# Mutational review of an antibody Fv against a Burkholderiaceae pilus biosynthesis protein

The target was the toxin co-regulated pilus biosynthesis protein Q C-terminal domain-containing protein from Burkholderiaceae.

Target sequence: MATRVTSHKTDAPDPQSSADTAVSFALVGGQSLETQLSGWAKQAGWAITWNTPDDWVVPHDYAYGTDFQSAVEKVFTQMAEDGADVRADIWKGNHSVVVDKAGVME

Starting Fv, with the heavy (HC) and light (LC) chains each numbered sequentially: VH: QVQLQQSGPRLVRPSQTLSLTCAISGDSVSTRNIKWSWIRQSPSRGLEWLGRTGYSRRWFNDYAVSVKSRITVNPDTSRNQFTLQLNSVTPEDTALYYCARETTRGGSPYLYFDYWGQGTLVTVSS VL: QSALTQPASVSGSPGQSITISCTGTSSGVGRLESVSWYQQHPDKAPKVLLYEVSKRPSGVSSRFSGSKSGNTASLTISGLQAEDQADYHCSSAGAFRPSVFGGGTKLTVL

A model of the two together, with the target as the first chain:
Amino acid sequence: MATRVTSHKTDAPDPQSSADTAVSFALVGGQSLETQLSGWAKQAGWAITWNTPDDWVVPHDYAYGTDFQSAVEKVFTQMAEDGADVRADIWKGNHSVVVDKAGVME
Amino acid sequence: QVQLQQSGPRLVRPSQTLSLTCAISGDSVSTRNIKWSWIRQSPSRGLEWLGRTGYSRRWFNDYAVSVKSRITVNPDTSRNQFTLQLNSVTPEDTALYYCARETTRGGSPYLYFDYWGQGTLVTVSS
Amino acid sequence: QSALTQPASVSGSPGQSITISCTGTSSGVGRLESVSWYQQHPDKAPKVLLYEVSKRPSGVSSRFSGSKSGNTASLTISGLQAEDQADYHCSSAGAFRPSVFGGGTKLTVL
Repeated sequence: MATRVTSHKTDAPDPQSSADTAVSFALVGGQSLETQLSGWAKQAGWAITWNTPDDWVVPHDYAYGTDFQSAVEKVFTQMAEDGADVRADIWKGNHSVVVDKAGVME
Repeated sequence: QVQLQQSGPRLVRPSQTLSLTCAISGDSVSTRNIKWSWIRQSPSRGLEWLGRTGYSRRWFNDYAVSVKSRITVNPDTSRNQFTLQLNSVTPEDTALYYCARETTRGGSPYLYFDYWGQGTLVTVSS
Repeated sequence: QSALTQPASVSGSPGQSITISCTGTSSGVGRLESVSWYQQHPDKAPKVLLYEVSKRPSGVSSRFSGSKSGNTASLTISGLQAEDQADYHCSSAGAFRPSVFGGGTKLTVL
């Protein structure tokens, strides 16, 4: 099975952003996953690129913690466990997340 | 105690719309983070989730891919009920239809069906 | 076919313990995650016995227990009683995915 979460290092050193540790990242039931993760990214000073036509209605409120990268990893790990056709590539050095259809095994 | 009472016609002709109602007592259709689902059962397919409505900061719906083009689930806050409409039915839609409440405990993201209606056998036949 | 595989029938005698299996797939929407079990007597609606693999709602006897290992979940009924004769359905819910159900198991108490 292709991994659904891949964390990449860039050629640049990985800058640490401590400004985001005071924020709780939670999903609200009944709203778009894409919209909510985009809001998380804005709050955390990250960019997220949504390269799939698919989106999900979040079924229930759930708190994912206070670290943006860990929260995103947990979301996409849960989606992979669900069998969803989606993956996330997390680029720490650029503070960027790219969301695509799953399909290329690493 | 939460109770779900179903009503609606038991015989529907092919190509027509199947319509069922589920009346709620002991809870509100608009209770935050509770979902209200329709599930059907047949000998050949077993239990099959069809769709749901729910209220969080706004109303939302979620439908199974297999029926997404034909299904509507609507809440009715004034009567404290929710409805199923399934368009363009065929004999393959003959089944025992249940409404059910979907919930979670302890802040878990995983939902389950804790209360079910009594069931309505709907036959699709000429 | 059902996304989750259950035996079509099982049987046991009063006082025995029996186990009903529920097997998911290794990938895709049929994976076992949060497993629930429902009891359904003839001509009655299903009733939840267990959720999140092993948690019992209030009012459900401790004779019902659940476990999961890999892609197989199990419902165990200890101290089998005549009134346990019913159909049993497993389901798996994902964090973002609605429930899928097994095909059901008919339990006969001999």

All structures and binding effects described here were computed, and none was measured in an experiment.

## CDR-H1, CDR-H2 and LC position 95

The first mutant, HC N33→G/F60→Y, used the starting Fv as its template. In CDR-H1, N33 had rested against target H60 and D61, while F60 in CDR-H2 had covered target loop residues G29 and G30. Predicted binding was much weaker. The complex could not be modelled reliably, so neither the lost asparagine side chain nor the added hydroxyl could be singled out.

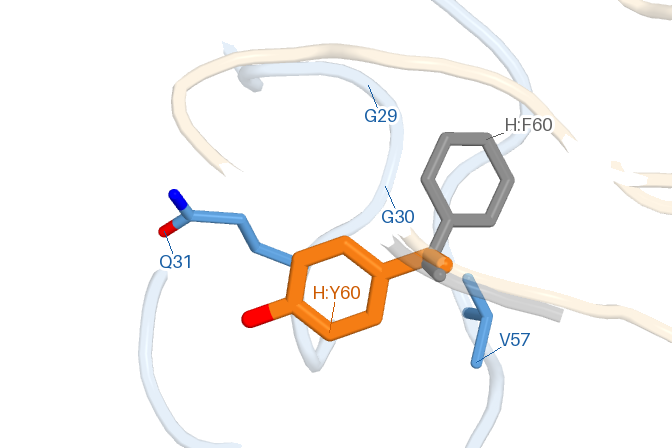
HC F60→Y beside target G29, G30, Q31 and V57, with the old side chain in gray, the new one in orange and target residues in blue. Only one of the repeated predictions is pictured each time, with dashes for its possible hydrogen bonds; the text follows the consensus of the predictions, so the two can differ.

HC N33→S/F60→T placed small hydroxyl-bearing side chains at the same sites, which had faced target H60 and D61 and the glycine pair. This was predicted to be strongly deleterious, and no dependable structure emerged. Glycines leave their backbone exposed to a flat ring, which threonine would replace poorly, although the shorter residue at HC 33 may have mattered as much.

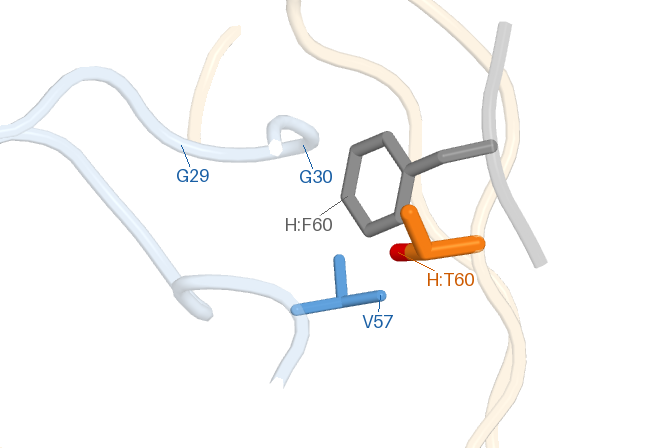
HC F60→T with target G29, G30 and V57.

HC S56→L enlarged a CDR-H2 serine that had lain against target G29. The mutation was predicted to diminish binding sharply. Its contacts could not be assigned with confidence, but a plausible reading was that leucine did not fit so close to the target loop.

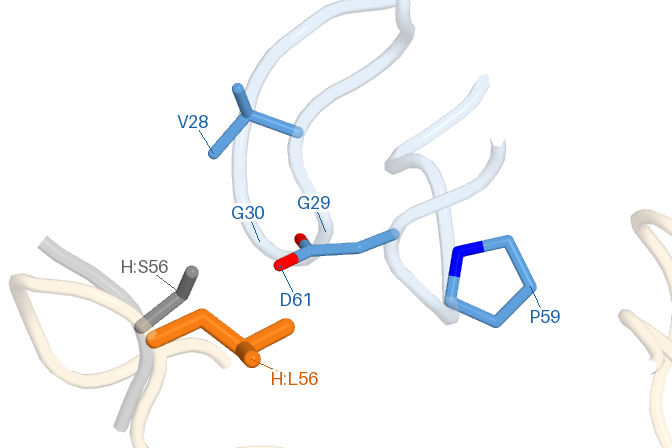
HC S56→L among target V28, G29, G30, P59 and D61.

In HC F60→T/LC A95→V, removal of the ring over target G29 and G30 was paired with a change in CDR-L3. There, A95 had touched target helix residue Q78 and hydrogen-bonded through its backbone to target D82. Predicted binding was weaker, and the starting Fv remained the template. With no trustworthy pose, lost aromatic contact and crowding by the branched valine were both possible causes.

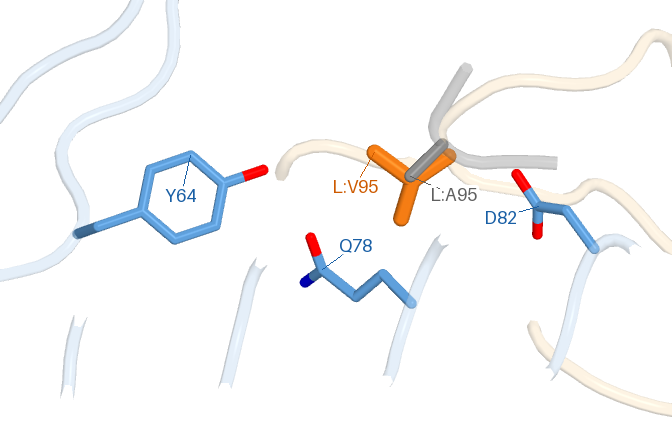
LC A95→V near target Y64, Q78 and D82.

## CDR-H3 and the tip of CDR-H2

HC R57→T/G107→P/P109→A altered two loops. R57 in CDR-H2 had leaned on target V28. In CDR-H3, G107 had grazed target strand residue Y62, and P109 had packed against it. The combination was predicted to be beneficial and became the template.

HC T57 now hydrogen-bonded to target Q31, P107 still only grazed target Y62, and A109 made faint contact with target H60 and Y62. Packing against target H60 passed from HC N33 and T104 to HC K35. The new hydrogen bond or a loop stiffened by P107 could have helped, but their effects were not separated.

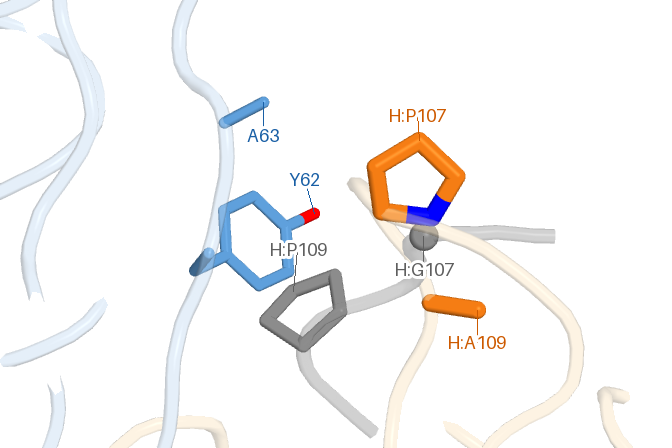
HC P109→A and G107→P near target Y62 and A63, with the previous binder overlaid on the new pose.

HC A109→P returned proline to the site where alanine had scarcely reached target H60 and Y62. It was predicted to boost binding and was carried forward with HC T57 and P107. The ring packed against target Y62 again, HC N33 regained contact with target H60, and LC F96 lost its packing on target P59. Proline probably supplied both a surface for the tyrosine and a restrained backbone, suggesting that the preceding mutant had improved despite its alanine.

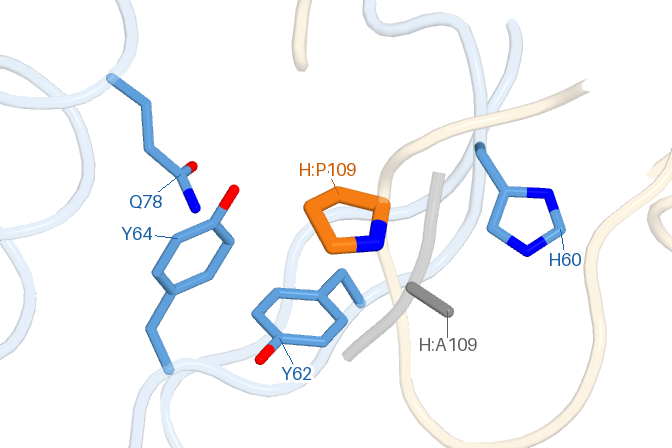
HC A109→P with target H60, Y62, Y64 and Q78, the previous binder superimposed on the new pose.

## Around target P59 and the helix at Q78 to D82

HC K35→V/LC E33→R/LC F96→M involved both chains. HC K35 had hydrogen-bonded to the backbone of target P59. LC E33, in CDR-L1, had sat against the like-charged target E81 and D82 while bonding to the latter's backbone. LC F96, in CDR-L3, had nestled among target L27, V58, V75, Q78 and M79, with a backbone hydrogen bond to target D82. The mutant was predicted to be highly deleterious.

LC R33 formed salt bridges with both target acids, but HC V35 hardly reached target P59. LC M96 contacted target W56, V58 and M79, leaving much of the phenylalanine's site, and LC R97 lost the hydrogen bond from its backbone to target D82. Poorer filling of this largely hydrophobic pocket may have outweighed the charge pairing, though no mutation was tested alone.

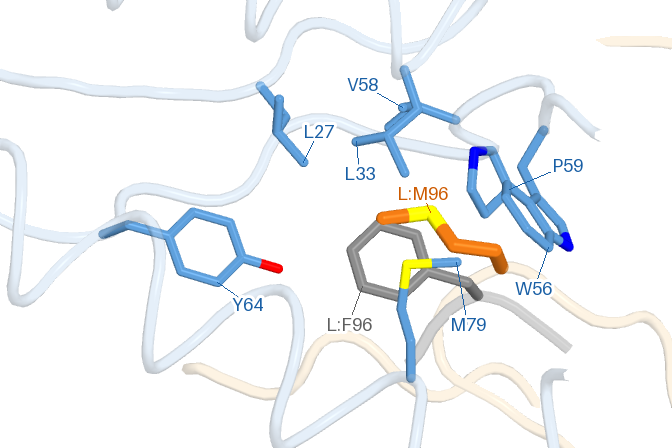
LC F96→M amid target L27, L33, W56, V58, P59, Y64 and M79.

HC F60→H/Y110→S replaced two aromatic residues. In this template F60 had covered target G29, G30 and P59, while Y110 in CDR-H3 had brushed target Q78 and E81. Predicted binding was far weaker, with no reliable placement of the Fv. The more polar histidine may have suited the glycine surface poorly, or the tyrosine may have been supporting its own loop.

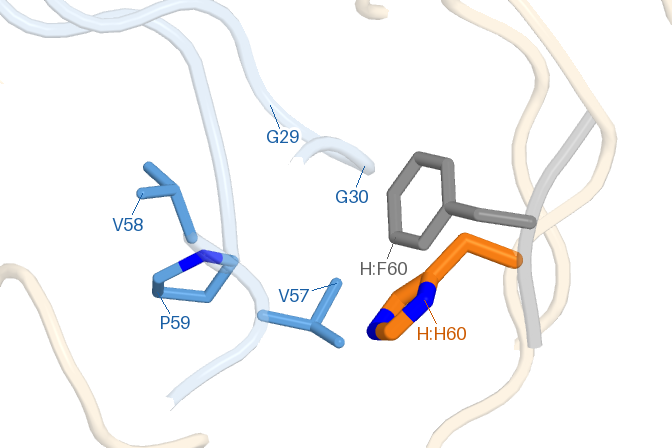
HC F60→H beside target G29, G30, V57, V58 and P59.

LC A95→S added just a hydroxyl to the alanine that had touched target Q78 and bonded through its backbone to target D82. This alone was predicted to diminish binding greatly. The model was too uncertain to show why, although burying a hydroxyl without a hydrogen-bonding partner would be costly in a snug site.

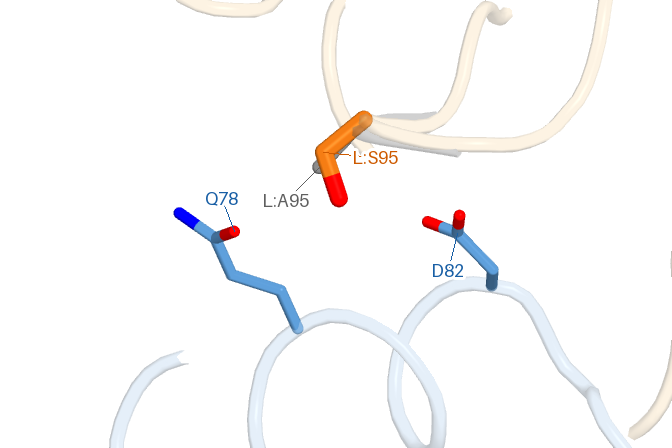
LC A95→S next to target Q78 and D82.

HC N33→Y/LC A95→N put an amide at that same alanine site and a large ring in place of HC N33, which had packed against and hydrogen-bonded to target H60 and D61. The pair was predicted to be severely deleterious and gave no credible complex. Either mutation could have been responsible, but the result fitted a preference for compact, nonpolar alanine at LC 95.

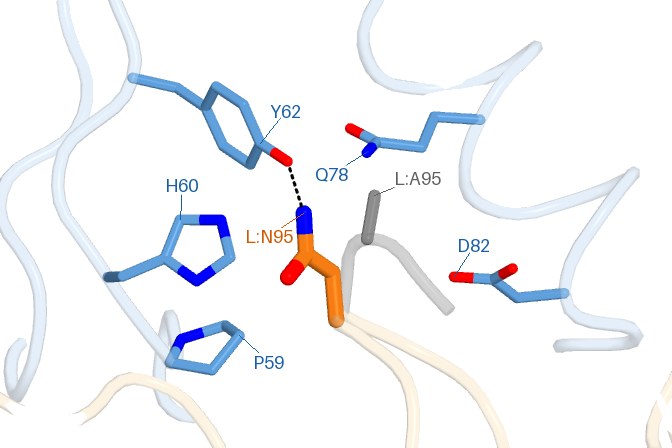
LC A95→N with target P59, H60, Y62, Q78 and D82.

HC K35→L/LC E33→S exchanged the lysine bonded to the backbone of target P59 and the glutamate lying against target E81 and D82. Predicted binding was stronger, and both mutations entered the template.

HC L35 packed against target P59 as HC F60 gave up that contact, and LC S33 only skimmed the two acids. LC G28 gained a backbone-to-backbone hydrogen bond with target G83, LC R31 also contacted that glycine, and HC N33 bonded to the backbone of target D61. Serine probably relieved charge repulsion and let CDR-L1 settle closer, while leucine offered a nonpolar partner for the proline. The share due to each was unknown.

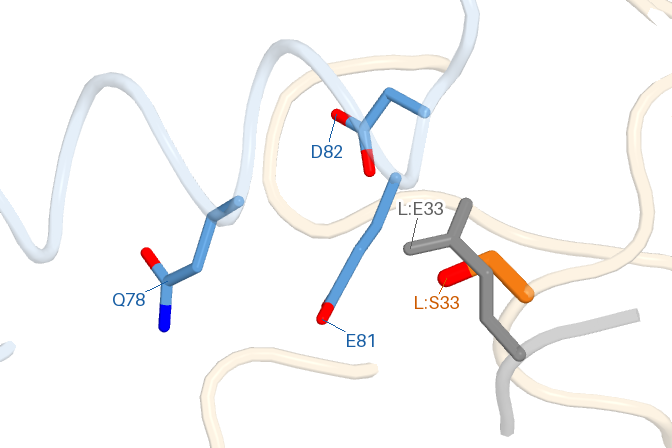
LC E33→S facing target Q78, E81 and D82.

## CDR-L1 and the two CDR3 loops

LC S27→T added a methyl group to a CDR-L1 residue that had made no persistent contact with the target. It was predicted to be neutral, and the template kept serine. Threonine touched target M1, but contact with a presumably mobile chain end seemed to add little.

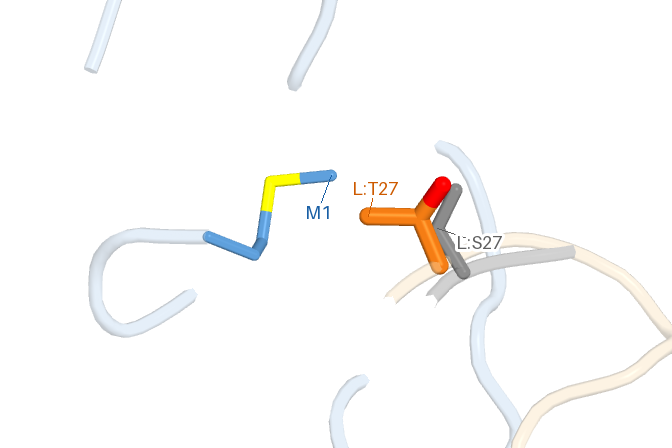
LC S27→T and target M1.

HC Y110→N/LC R97→K changed a tyrosine that had lightly touched target H60, Q78 and E81, together with a CDR-L3 arginine. LC R97 had packed against target D82, bonding to it through its own backbone and also bonding to the aspartate's backbone. The mutant was predicted to diminish binding substantially.

HC N110 had no stable target contact. LC K97 kept the packing and the bond from its own backbone but lost the one to the target backbone. HC N33 lost a hydrogen bond to target D61 and LC F96 lost contact with target V58, although HC L111 reached target P59. Positive charge alone may not have replaced arginine's bonding geometry, but loss of the tyrosine was an equally open explanation.

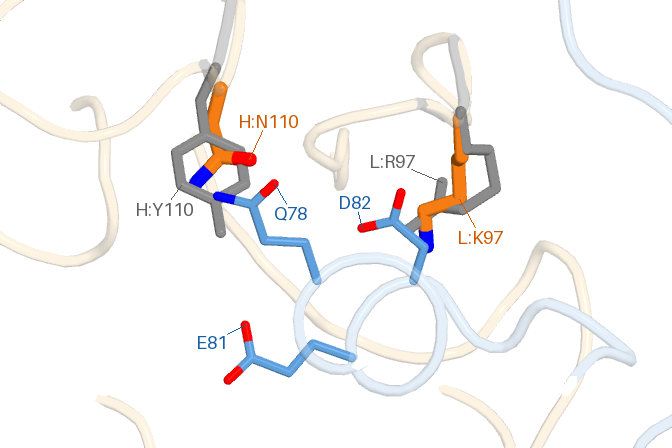
LC R97→K and HC Y110→N around target Q78, E81 and D82.

HC S108→L/LC R97→H again replaced the arginine holding target D82, this time with a mutation of a CDR-H3 serine at the fringe of target H60 and Y62. Predicted binding was weaker than the template's. HC L108 packed against target Y62 and HC P109 against target H60, but LC H97 scarcely met target D82, and HC T57 lost its bond to target Q31. The added packing apparently did not repay the lost polar contacts.

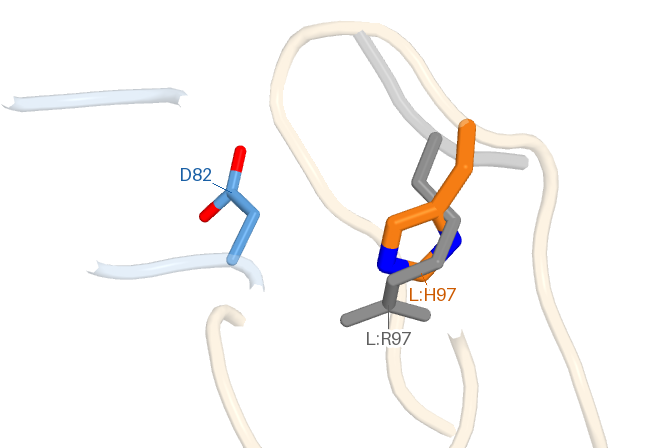
LC R97→H beside target D82.

LC S33→Y introduced a bulky ring where serine had just skimmed target E81 and D82. It was predicted to be strongly deleterious. Tyrosine packed against target E81, but LC G28 and R31 both lost their contacts with target G83. Those contacts had appeared when serine replaced glutamate, so larger side chains here probably held CDR-L1 away from the end of the helix.

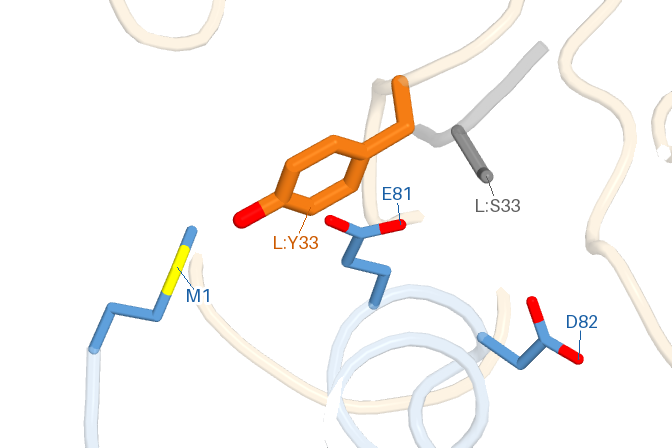
LC S33→Y near target M1, E81 and D82.

HC P109→L replaced the proline that had packed against target Y62 and made a backbone hydrogen bond to target H60. The mutation was predicted to diminish binding and was not retained. Leucine kept both interactions, so the contacts did not explain the result. Since alanine had also trailed proline, backbone restraint was a plausible advantage.

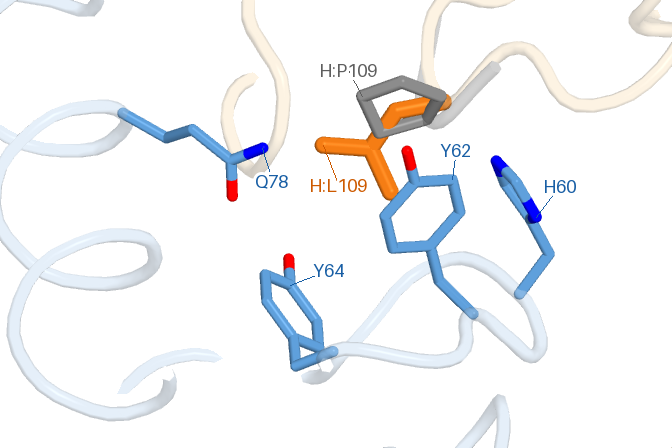
HC P109→L with target H60, Y62, Y64 and Q78.

## The interface as a whole

The highest-ranked design carried HC K35→L/R57→T/G107→P and LC E33→S, and its predicted binding was much stronger than that of the starting Fv. Its interface was modelled with confidence.

Final design: VH: QVQLQQSGPRLVRPSQTLSLTCAISGDSVSTRNILWSWIRQSPSRGLEWLGRTGYSTRWFNDYAVSVKSRITVNPDTSRNQFTLQLNSVTPEDTALYYCARETTRGPSPYLYFDYWGQGTLVTVSS VL: QSALTQPASVSGSPGQSITISCTGTSSGVGRLSSVSWYQQHPDKAPKVLLYEVSKRPSGVSSRFSGSKSGNTASLTISGLQAEDQADYHCSSAGAFRPSVFGGGTKLTVL

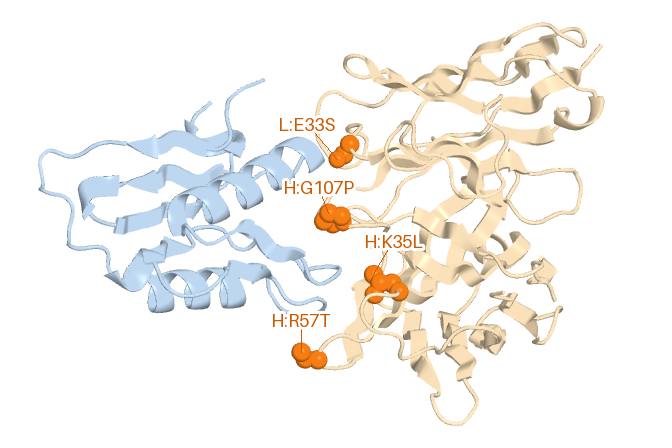
The whole final complex, with the target in pale blue, the binder in pale orange and side chains that differ from the start as orange spheres.

At the target helix, the predictions favored a light chain with aromatic F96 in the pocket lined by target L27, V58, V75, Q78 and M79, flanked by small, nonpolar A95 and by R97. All three hydrogen-bonded through their backbones to target D82. A small, uncharged residue at LC 33 went with close contact between CDR-L1 and target G83.

Along target P59 to Y62, the favored heavy chain offered nonpolar L35 to the proline, L111 to the histidine, charged R32 and polar N33 to the aspartate, and rigid P109 to the tyrosine, with P107 nearby. At target G29 to Q31, it presented small HC S56, hydrogen-bonding T57 and the flat ring of F60.

The predictions argued most directly against bulk at HC 56 or LC 33, a hydroxyl at LC 95, and replacement of HC P109. They also favored avoiding an acid at LC 33 and keeping HC N33, F60 and Y110 and LC F96 and R97, although that evidence came only from combined mutations.